Scientist: An arginine on a strand, met by both VH and VL, marks this site on the ribonuclease P protein component of Streptomyces bikiniensis.

The target is: MLPTENRLRRREDFATAVRRGRRAGRPLLVVHLRSGATDPHAPGESAPPTRAGFVVSKAVGGAVVRNQVKRRLRHLVCDRLSALPPGSLVVVRALPGAGDADHAQLARDLDAALQRLLGGGTR

The starting antibody Fv is: VH: QVQLQQSGPRLVRPSQTLSLTCAISGDSITSEDVVWSWIRQSPSRGLEWLGRTFYRSKWYNYYAVSVKSRITVNPDTSRNQFTLQLNSVTPEDTALYYCARYDLEGGEGIYFDYWGQGTLVTVSS VL: QSALTQPASVSGSPGQSITISCTGTSSDVDFLNYASWYQQHPDKAPKVLLYDVSKRPSGVSSRFSGSKSGNTASLTISGLQAEDQADYHCSSDEDFVYLVFGGGTKLTVL

Modelled complex:
């Protein structure tokens, strides 16, 4: 379960992660990551917690399938929050095929995408 | 060196199935970091992406909305090739057909680094 | 969804620089963040020149460069040569799912 303080809710924040972050695509999902080190905050305050959002379009499947995929992605990201820079914005988009994938395949794609984003250059 | 070699008939009658084959050398069709695609080119529509297939423990397909009711992309692992089947063709399906590959590790976006030589398919009575 | 718009043709003389534009019709300026460009000679398959707006694959001349401003990606060819006479296609992906191509631009070297 993803804690409330780690949930990305506002449309504006989704747009920030997508527009000002870096993207890594895998066959079953895409990850957008905006590093928290670039977010302004008041002097003397710690960075806000990392927040994650999820996008599962109708191309993935019916409502039951989309909710299942979203729940799986929340779980996978929750287990990986400590690997993300503090204050990051992350958006995970499920691609067509994610509804037919098992948990291990989604995890492999998520880990590969995060490894590329955390090990690569900046944007 | 990766090469994509196309084959298939160049004339198909309306209402029949267009079938083309793309044979791969220098790479495996089950390579998990690449995606195999079909693209066609006509004077009226230019380049048009049709669909893709890729392997992750099993095969996954995704097709362009414009053709998804008629298209199937079939991998053949034992022959290291994949085929395009387009059912119920009309003269508007007359085009130069390409298979192509993109590498998921190559860039942040999608681009096709290897293309087949192209097959001009004419749909005519 | 909107197609990518390219001029139907452009021309230039040897040694000149020319620019080919690729404009998205949507207001989403991020769509072209991943633009790619392909050169296609007559009776040949397309060959990638640029990806991710401005990156060149190995073996592509530095005379080919790319940029993006807002909703428009640009391919610039400097030091124009006769062998640059070809069709040029821009492309970008939608959400890493499918590709959109521009209508193509025929470059004539005069």
């Amino acid at each position: 379960m993803l804690p409330t303080e780690n949930r990305l809710r506002r449309r504006e924040d989704f747009a920030t992660a997508v527009r000002r972050g870096r993207r890594a695509g895998r066959p079953l999902l895409v990850v957008h990551l905006r590093s928290g080190a670039t977010d302004p905050h008041a002097p003397g305050e710690s960075a806000p917690p990392t927040r994650a959002g999820f996008v599962v379009s109708k191309a993935v499947g019916g409502a039951v399938v989309r909710n299942q995929v979203k729940r799986r992605l929340r779980h996978l990201v929750c287990d990986r929050l400590s690997a993300l820079p503090p204050g990051s914005l992350v958006v995970v988009r499920a691609l067509p095929g994610a509804g037919d994938a098992d948990h291990a395949q989604l995890a492999r794609d998520l880990d590969a995408a995060l490894q590329r984003l955390l090990g690569g250059g900046t944007r | 060196q990766v090469q994509l070699q196309q084959s298939g008939p160049r004339l198909v009658r309306p209402s029949q199935t267009l079938s083309l084959t793309c044979a791969i050398s220098g790479d495996s069709i089950t390579s998990e970091d690449v995606v195999w695609s079909w693209i066609r080119q006509s004077p009226s529509r230019g380049l048009e992406w049709l669909g893709r297939t890729f392997y992750r423990s099993k095969w996954y397909n995704y097709y362009a909305v414009s053709v998804k009711s008629r298209i199937t992309v079939n991998p053949d692992t034992s022959r290291n090739q994949f085929t395009l089947q387009l059912n119920s063709v009309t003269p508007e399906d007359t085009a130069l057909y390409y298979c192509a590959r993109y590498d998921l590790e190559g860039g942040e976006g999608i681009y096709f680094d290897y293309w087949g030589q192209g097959t001009l398919v004419t749909v005519s009575s | 969804q909107s197609a990518l718009t390219q001029p139907a043709s452009v021309s230039g003389s040897p040694g000149q620089s020319i620019t080919i534009s690729c404009t998205g019709t949507s207001s989403d300026v991020d769509f072209l963040n991943y633009a790619s460009w392909y050169q296609q000679h007559p009776d040949k398959a397309p060959k990638v020149l640029l990806y991710d707006v401005s990156k060149r694959p190995s073996g592509v001349s530095s005379r080919f460069s790319g940029s993006k401003s807002g909703n428009t990606a640009s391919l610039t060819i400097s030091g124009l040569q006769a062998e640059d006479q070809a069709d040029y296609h821009c492309s970008s992906d939608e959400d890493f799912v499918y590709l959109v191509f521009g209508g193509g631009t025929k470059l004539t070297v005069l």

Colleague: Structures and binding changes alike are computed here, not measured. Numbering runs sequentially along each chain. Binder residues carry VH or VL; the others, like that arginine, R23, are the target's.

Scientist: Would VH E32->T + VH G107->A be a step backward?

Colleague: More like standing still, by prediction, so the start remains the working design. In CDR-H1, threonine gives up a salt bridge to R108. In CDR-H3, alanine keeps glycine's backbone hydrogen bond to R116.

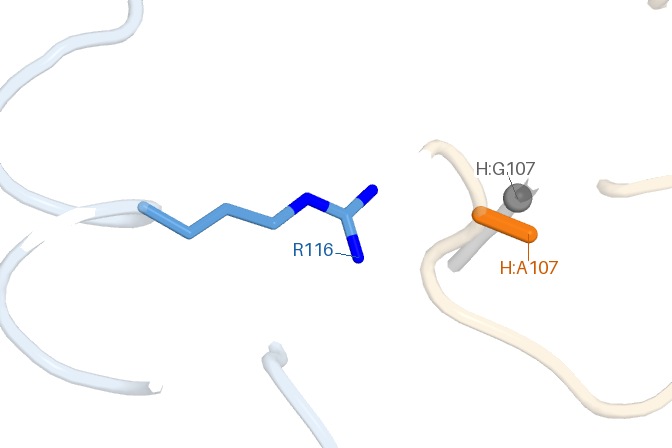
VH G107->A beside R116, with the old side chain gray, the new orange and the target blue. In every panel, a dashed line is a polar contact in that particular model; the text goes by what most predictions agree on, which may be fewer bonds.

Scientist: Is the VH S57->G + VH E108->W mutant worse at binding?

Colleague: No, it's predicted to be better, and both swaps stay. Glycine loses a CDR-H2 hydrogen bond to Q105. Tryptophan, in CDR-H3, keeps the backbone bond to R23 and adds packing against R23, A24 and R116. Broad rings suit arginine's flat end, which may explain the gain, though neither swap is isolated.

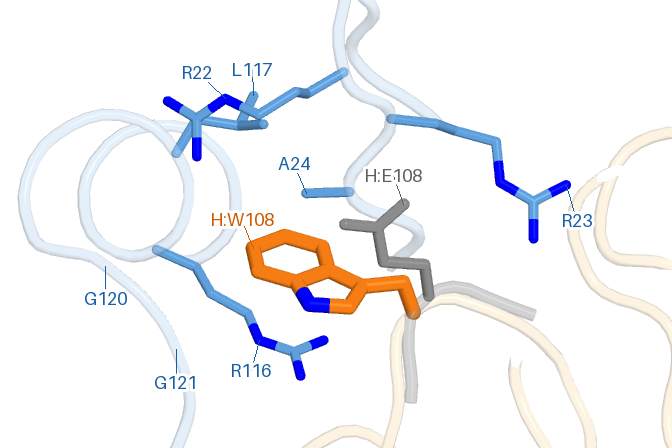
VH E108->W near R23, A24 and R116.

Scientist: In what direction, if any, would VH G106->L + VL D95->E move binding?

Colleague: Slightly upward in the model, so both carry forward. Leucine, like glycine, only grazes R116. The longer glutamate in CDR-L3 adds a salt bridge to the existing contact with R93, plausibly through better reach.

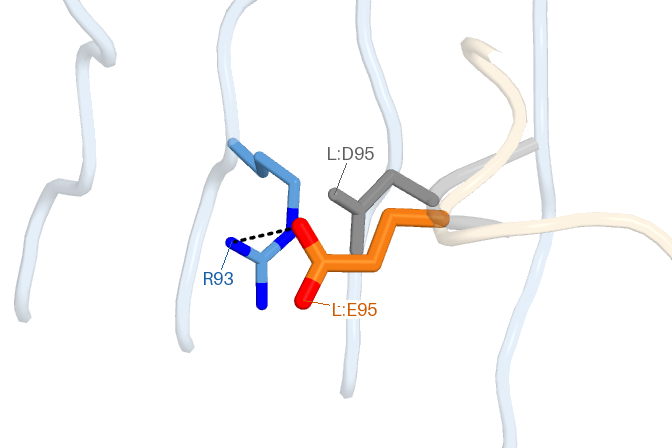
VL D95->E beside R93.

Scientist: Does VH K58->Y + VH E105->Y render the binder less effective?

Colleague: Yes, it's predicted to be less effective, and neither is kept. VH Y58 lies against Q105, abandoning lysine's hydrogen bond to the D100 backbone. VH Y105 gains a backbone bond to R116 but replaces the R26 salt bridge with packing. The lost polar pairings may be worth more.

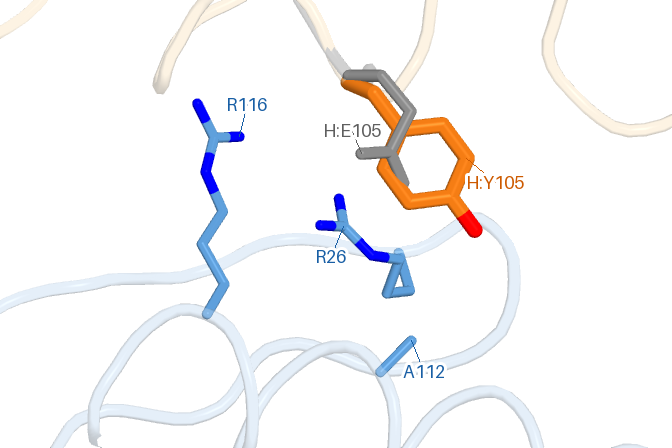
VH E105->Y near R26, A112 and R116.

Scientist: For VH R56->S + VH Y60->R, which way does binding go?

Colleague: Sharply downward in the prediction; the working design stands. Serine loses a salt bridge to D109 but removes a positive charge near R26 and R108. VH R60 pairs with D100, yet keeps only L28 from tyrosine's packing across L28, G97, D100 and A101. Either CDR-H2 swap could be responsible.

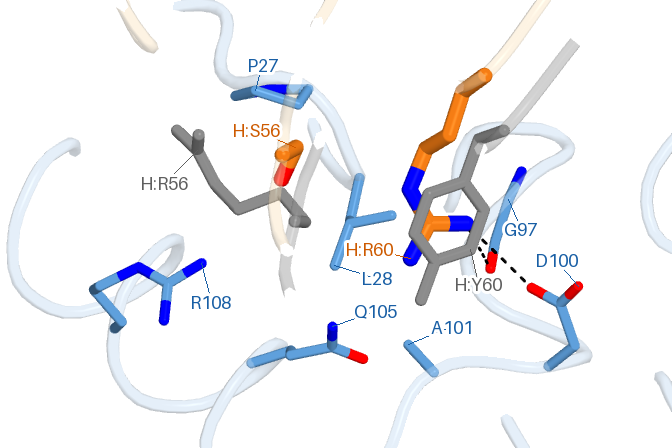
VH R56->S + VH Y60->R near P27, L28, G97 and D100.

Scientist: Is VH V35->L + VH R56->S expected to enhance or reduce affinity?

Colleague: It's expected to enhance it slightly, and both are adopted. VH position 35 has no steady target contact either way. Serine now hydrogen-bonds to R108 and makes a backbone bond with Q105, perhaps benefiting from reduced repulsion. That points toward VH Y60->R as the previous mutant's problem.

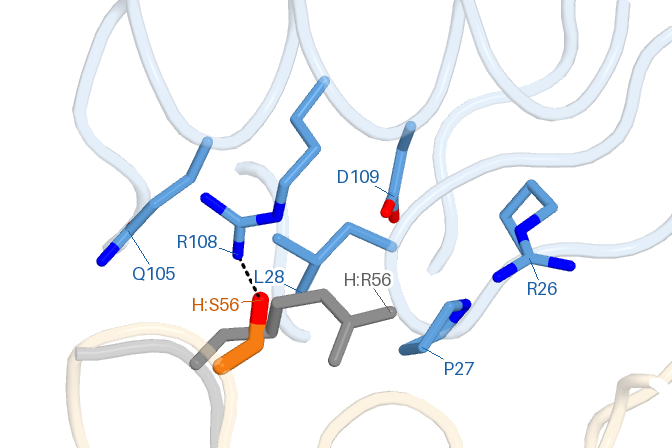
VH R56->S near R26, Q105, R108 and D109.

Scientist: Would VH W108->E + VH G109->W be a step backward?

Colleague: Yes, predicted binding worsens greatly, so both are dropped. The ring against R23, A24 and R116 goes, while bulk replaces a glycine that brushes R23. Crowding is conceivable, but the mutant cannot be placed reliably, so its contacts are unknown.

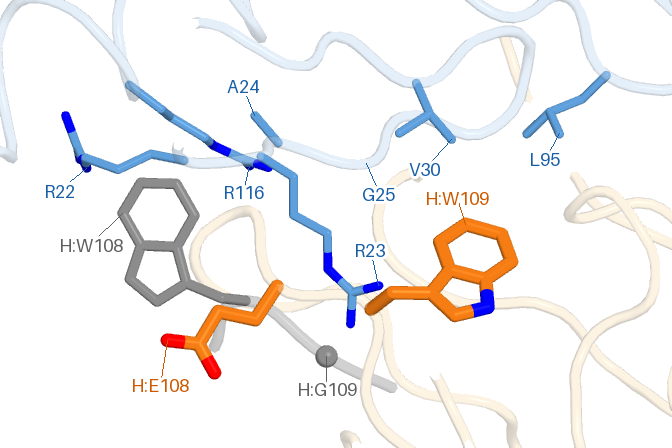
VH W108->E + VH G109->W near R23, A24 and R116.

Scientist: Is VH S56->T + VH G107->Q worse than the working design?

Colleague: Yes, far worse as modelled; neither stays. The serine bonds to Q105 and R108, and the glycine backbone to R116. Both replacements are larger, but without a trustworthy bound structure, contacts cannot explain the fall.

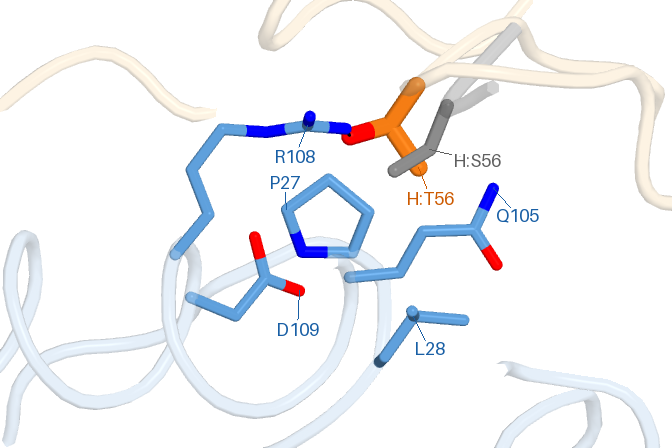
VH S56->T near Q105, R108 and D109.

Scientist: Where, if anywhere, would VL Y34->E + VL F96->R move binding?

Colleague: Steeply downward, by prediction, so both rings remain. The CDR-L1 tyrosine rests on R23, and the CDR-L3 phenylalanine covers R23, G25, R26 and V30. The mutant's placement is uncertain, though putting arginine among target arginines could trade packing for repulsion.

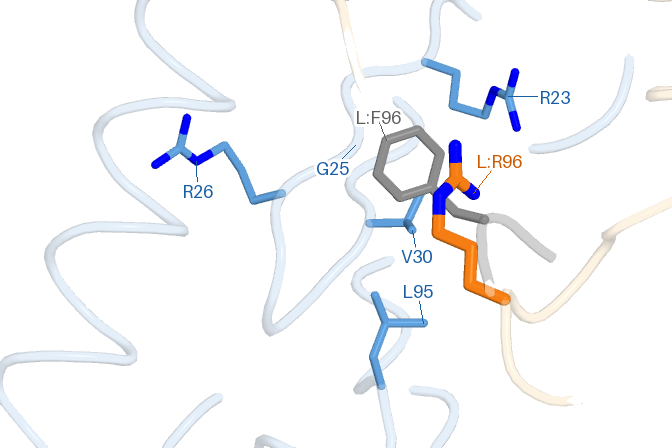
VL F96->R near R23, G25, R26 and V30.

Scientist: Does VH Y102->T make the binder less effective?

Colleague: No, more effective in the model, and it joins the working design. Neither residue at this CDR-H3 position steadily touches the target, so contacts don't explain the gain. A smaller side chain might let the loop settle differently.

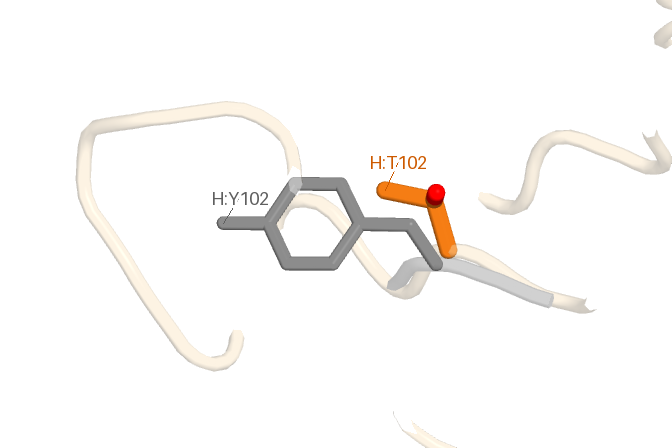
VH Y102->T, with no target residue close enough to draw.

Scientist: For VH G57->S + VH W108->E, what is the direction of any change?

Colleague: Downward: computed binding deteriorates, and these reversions are set aside. Serine regains its bond to Q105. Glutamate forms a salt bridge with R116 but loses tryptophan's packing on R23, A24 and T122, suggesting that the added polar contacts don't cover the loss.

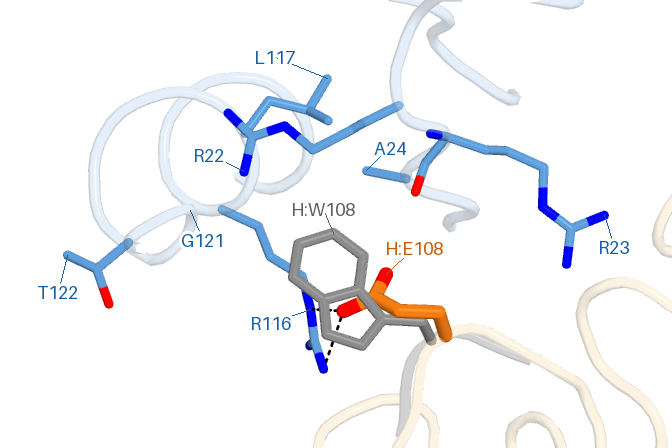
VH W108->E near R23, A24, R116 and T122.

Scientist: Is VH W108->E + VL Y34->D expected to be affinity-enhancing or affinity-reducing?

Colleague: It's expected to be neither, leaving the working design unchanged. Ring packing gives way to salt bridges, VH E108 with R116 and VL D34 with R23. Pairing both arginines with acids may offset the missing rings.

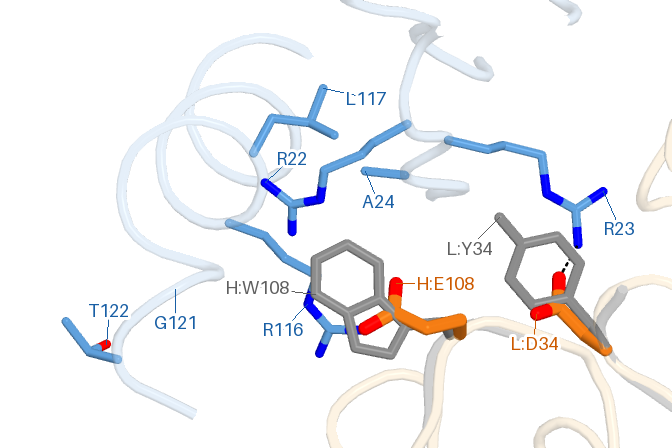
VH W108->E + VL Y34->D near R23, A24 and R116.

Scientist: Would VH Y60->W set the binder back?

Colleague: Yes, predicted binding worsens, so tyrosine stays. Tryptophan still covers L28 and G97 and gains a bond to the G97 backbone, but loses the D100 packing and the hydrogen bond to Q105. Tyrosine's size and hydroxyl seem to fit better.

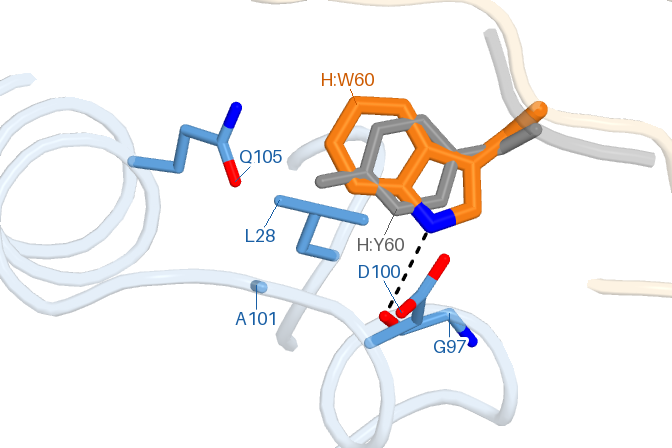
VH Y60->W near L28, G97, D100 and Q105.

Scientist: Is the VH L106->Q + VH G107->Q mutant worse at binding?

Colleague: No, it's predicted to be comparable, and isn't adopted. VH Q106 still only skims R116, and VH Q107 keeps the backbone bond to it, which needs no particular side chain. This casts suspicion on VH S56->T in the earlier pairing, although the backgrounds differ.

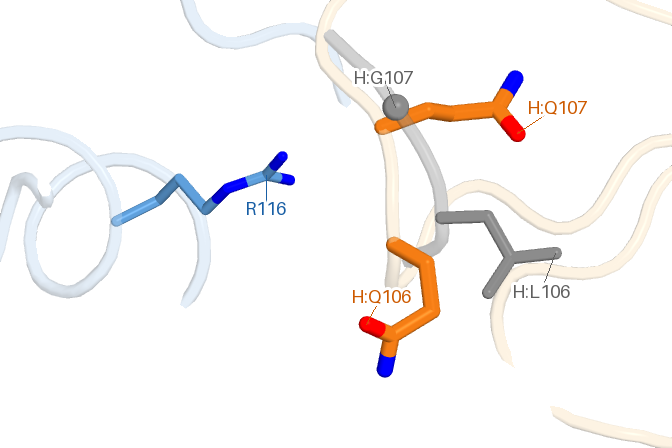
VH L106->Q + VH G107->Q beside R116.

Scientist: Which design comes out best overall?

Colleague: The one carrying VH V35->L + VH R56->S + VH S57->G + VH Y102->T + VH G106->L + VH E108->W + VL D95->E. It has a confidently modelled interface and is predicted to bind far better than the start.

Its sequence is: VH: QVQLQQSGPRLVRPSQTLSLTCAISGDSITSEDVLWSWIRQSPSRGLEWLGRTFYSGKWYNYYAVSVKSRITVNPDTSRNQFTLQLNSVTPEDTALYYCARTDLELGWGIYFDYWGQGTLVTVSS VL: QSALTQPASVSGSPGQSITISCTGTSSDVDFLNYASWYQQHPDKAPKVLLYDVSKRPSGVSSRFSGSKSGNTASLTISGLQAEDQADYHCSSDEEFVYLVFGGGTKLTVL

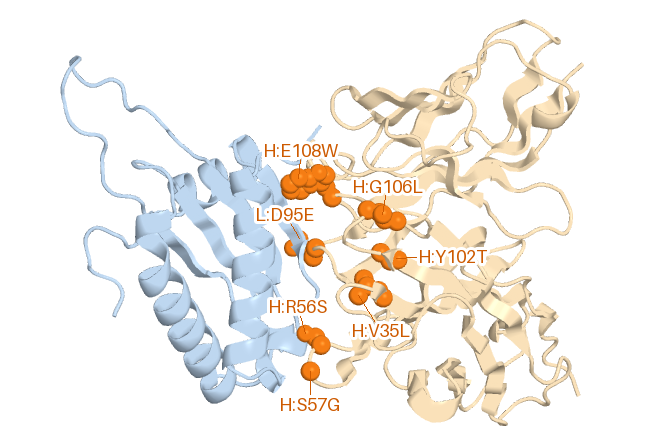
The final complex, target pale blue and binder pale orange, with side chains that differ from the start as orange spheres.

Scientist: So what does this target want from a binder?

Colleague: The predictions favor meeting its arginines with rings and acids. VH W108, VL Y34 and VL F96 surround R23. Salt bridges join VL D93 to R23, VL E95 to R93, VH E105 to R26, and VH E32 and VH D33 to R108, though VH E32 appears dispensable. The patch around P27, L28 and G97 takes the aromatics VH F54, VH Y60 and VH Y62.

They also favor serine at VH 56 and threonine at VH 102, while VH 106 and VH 107 look tolerant. They disfavor arginine or tryptophan at VH 60, and removing VH W108 without compensation. On the weaker evidence of paired swaps, they also argue against tyrosines at VH 58 and VH 105, branching at VH 56, bulk at VH 109 and positive charge at VL 96.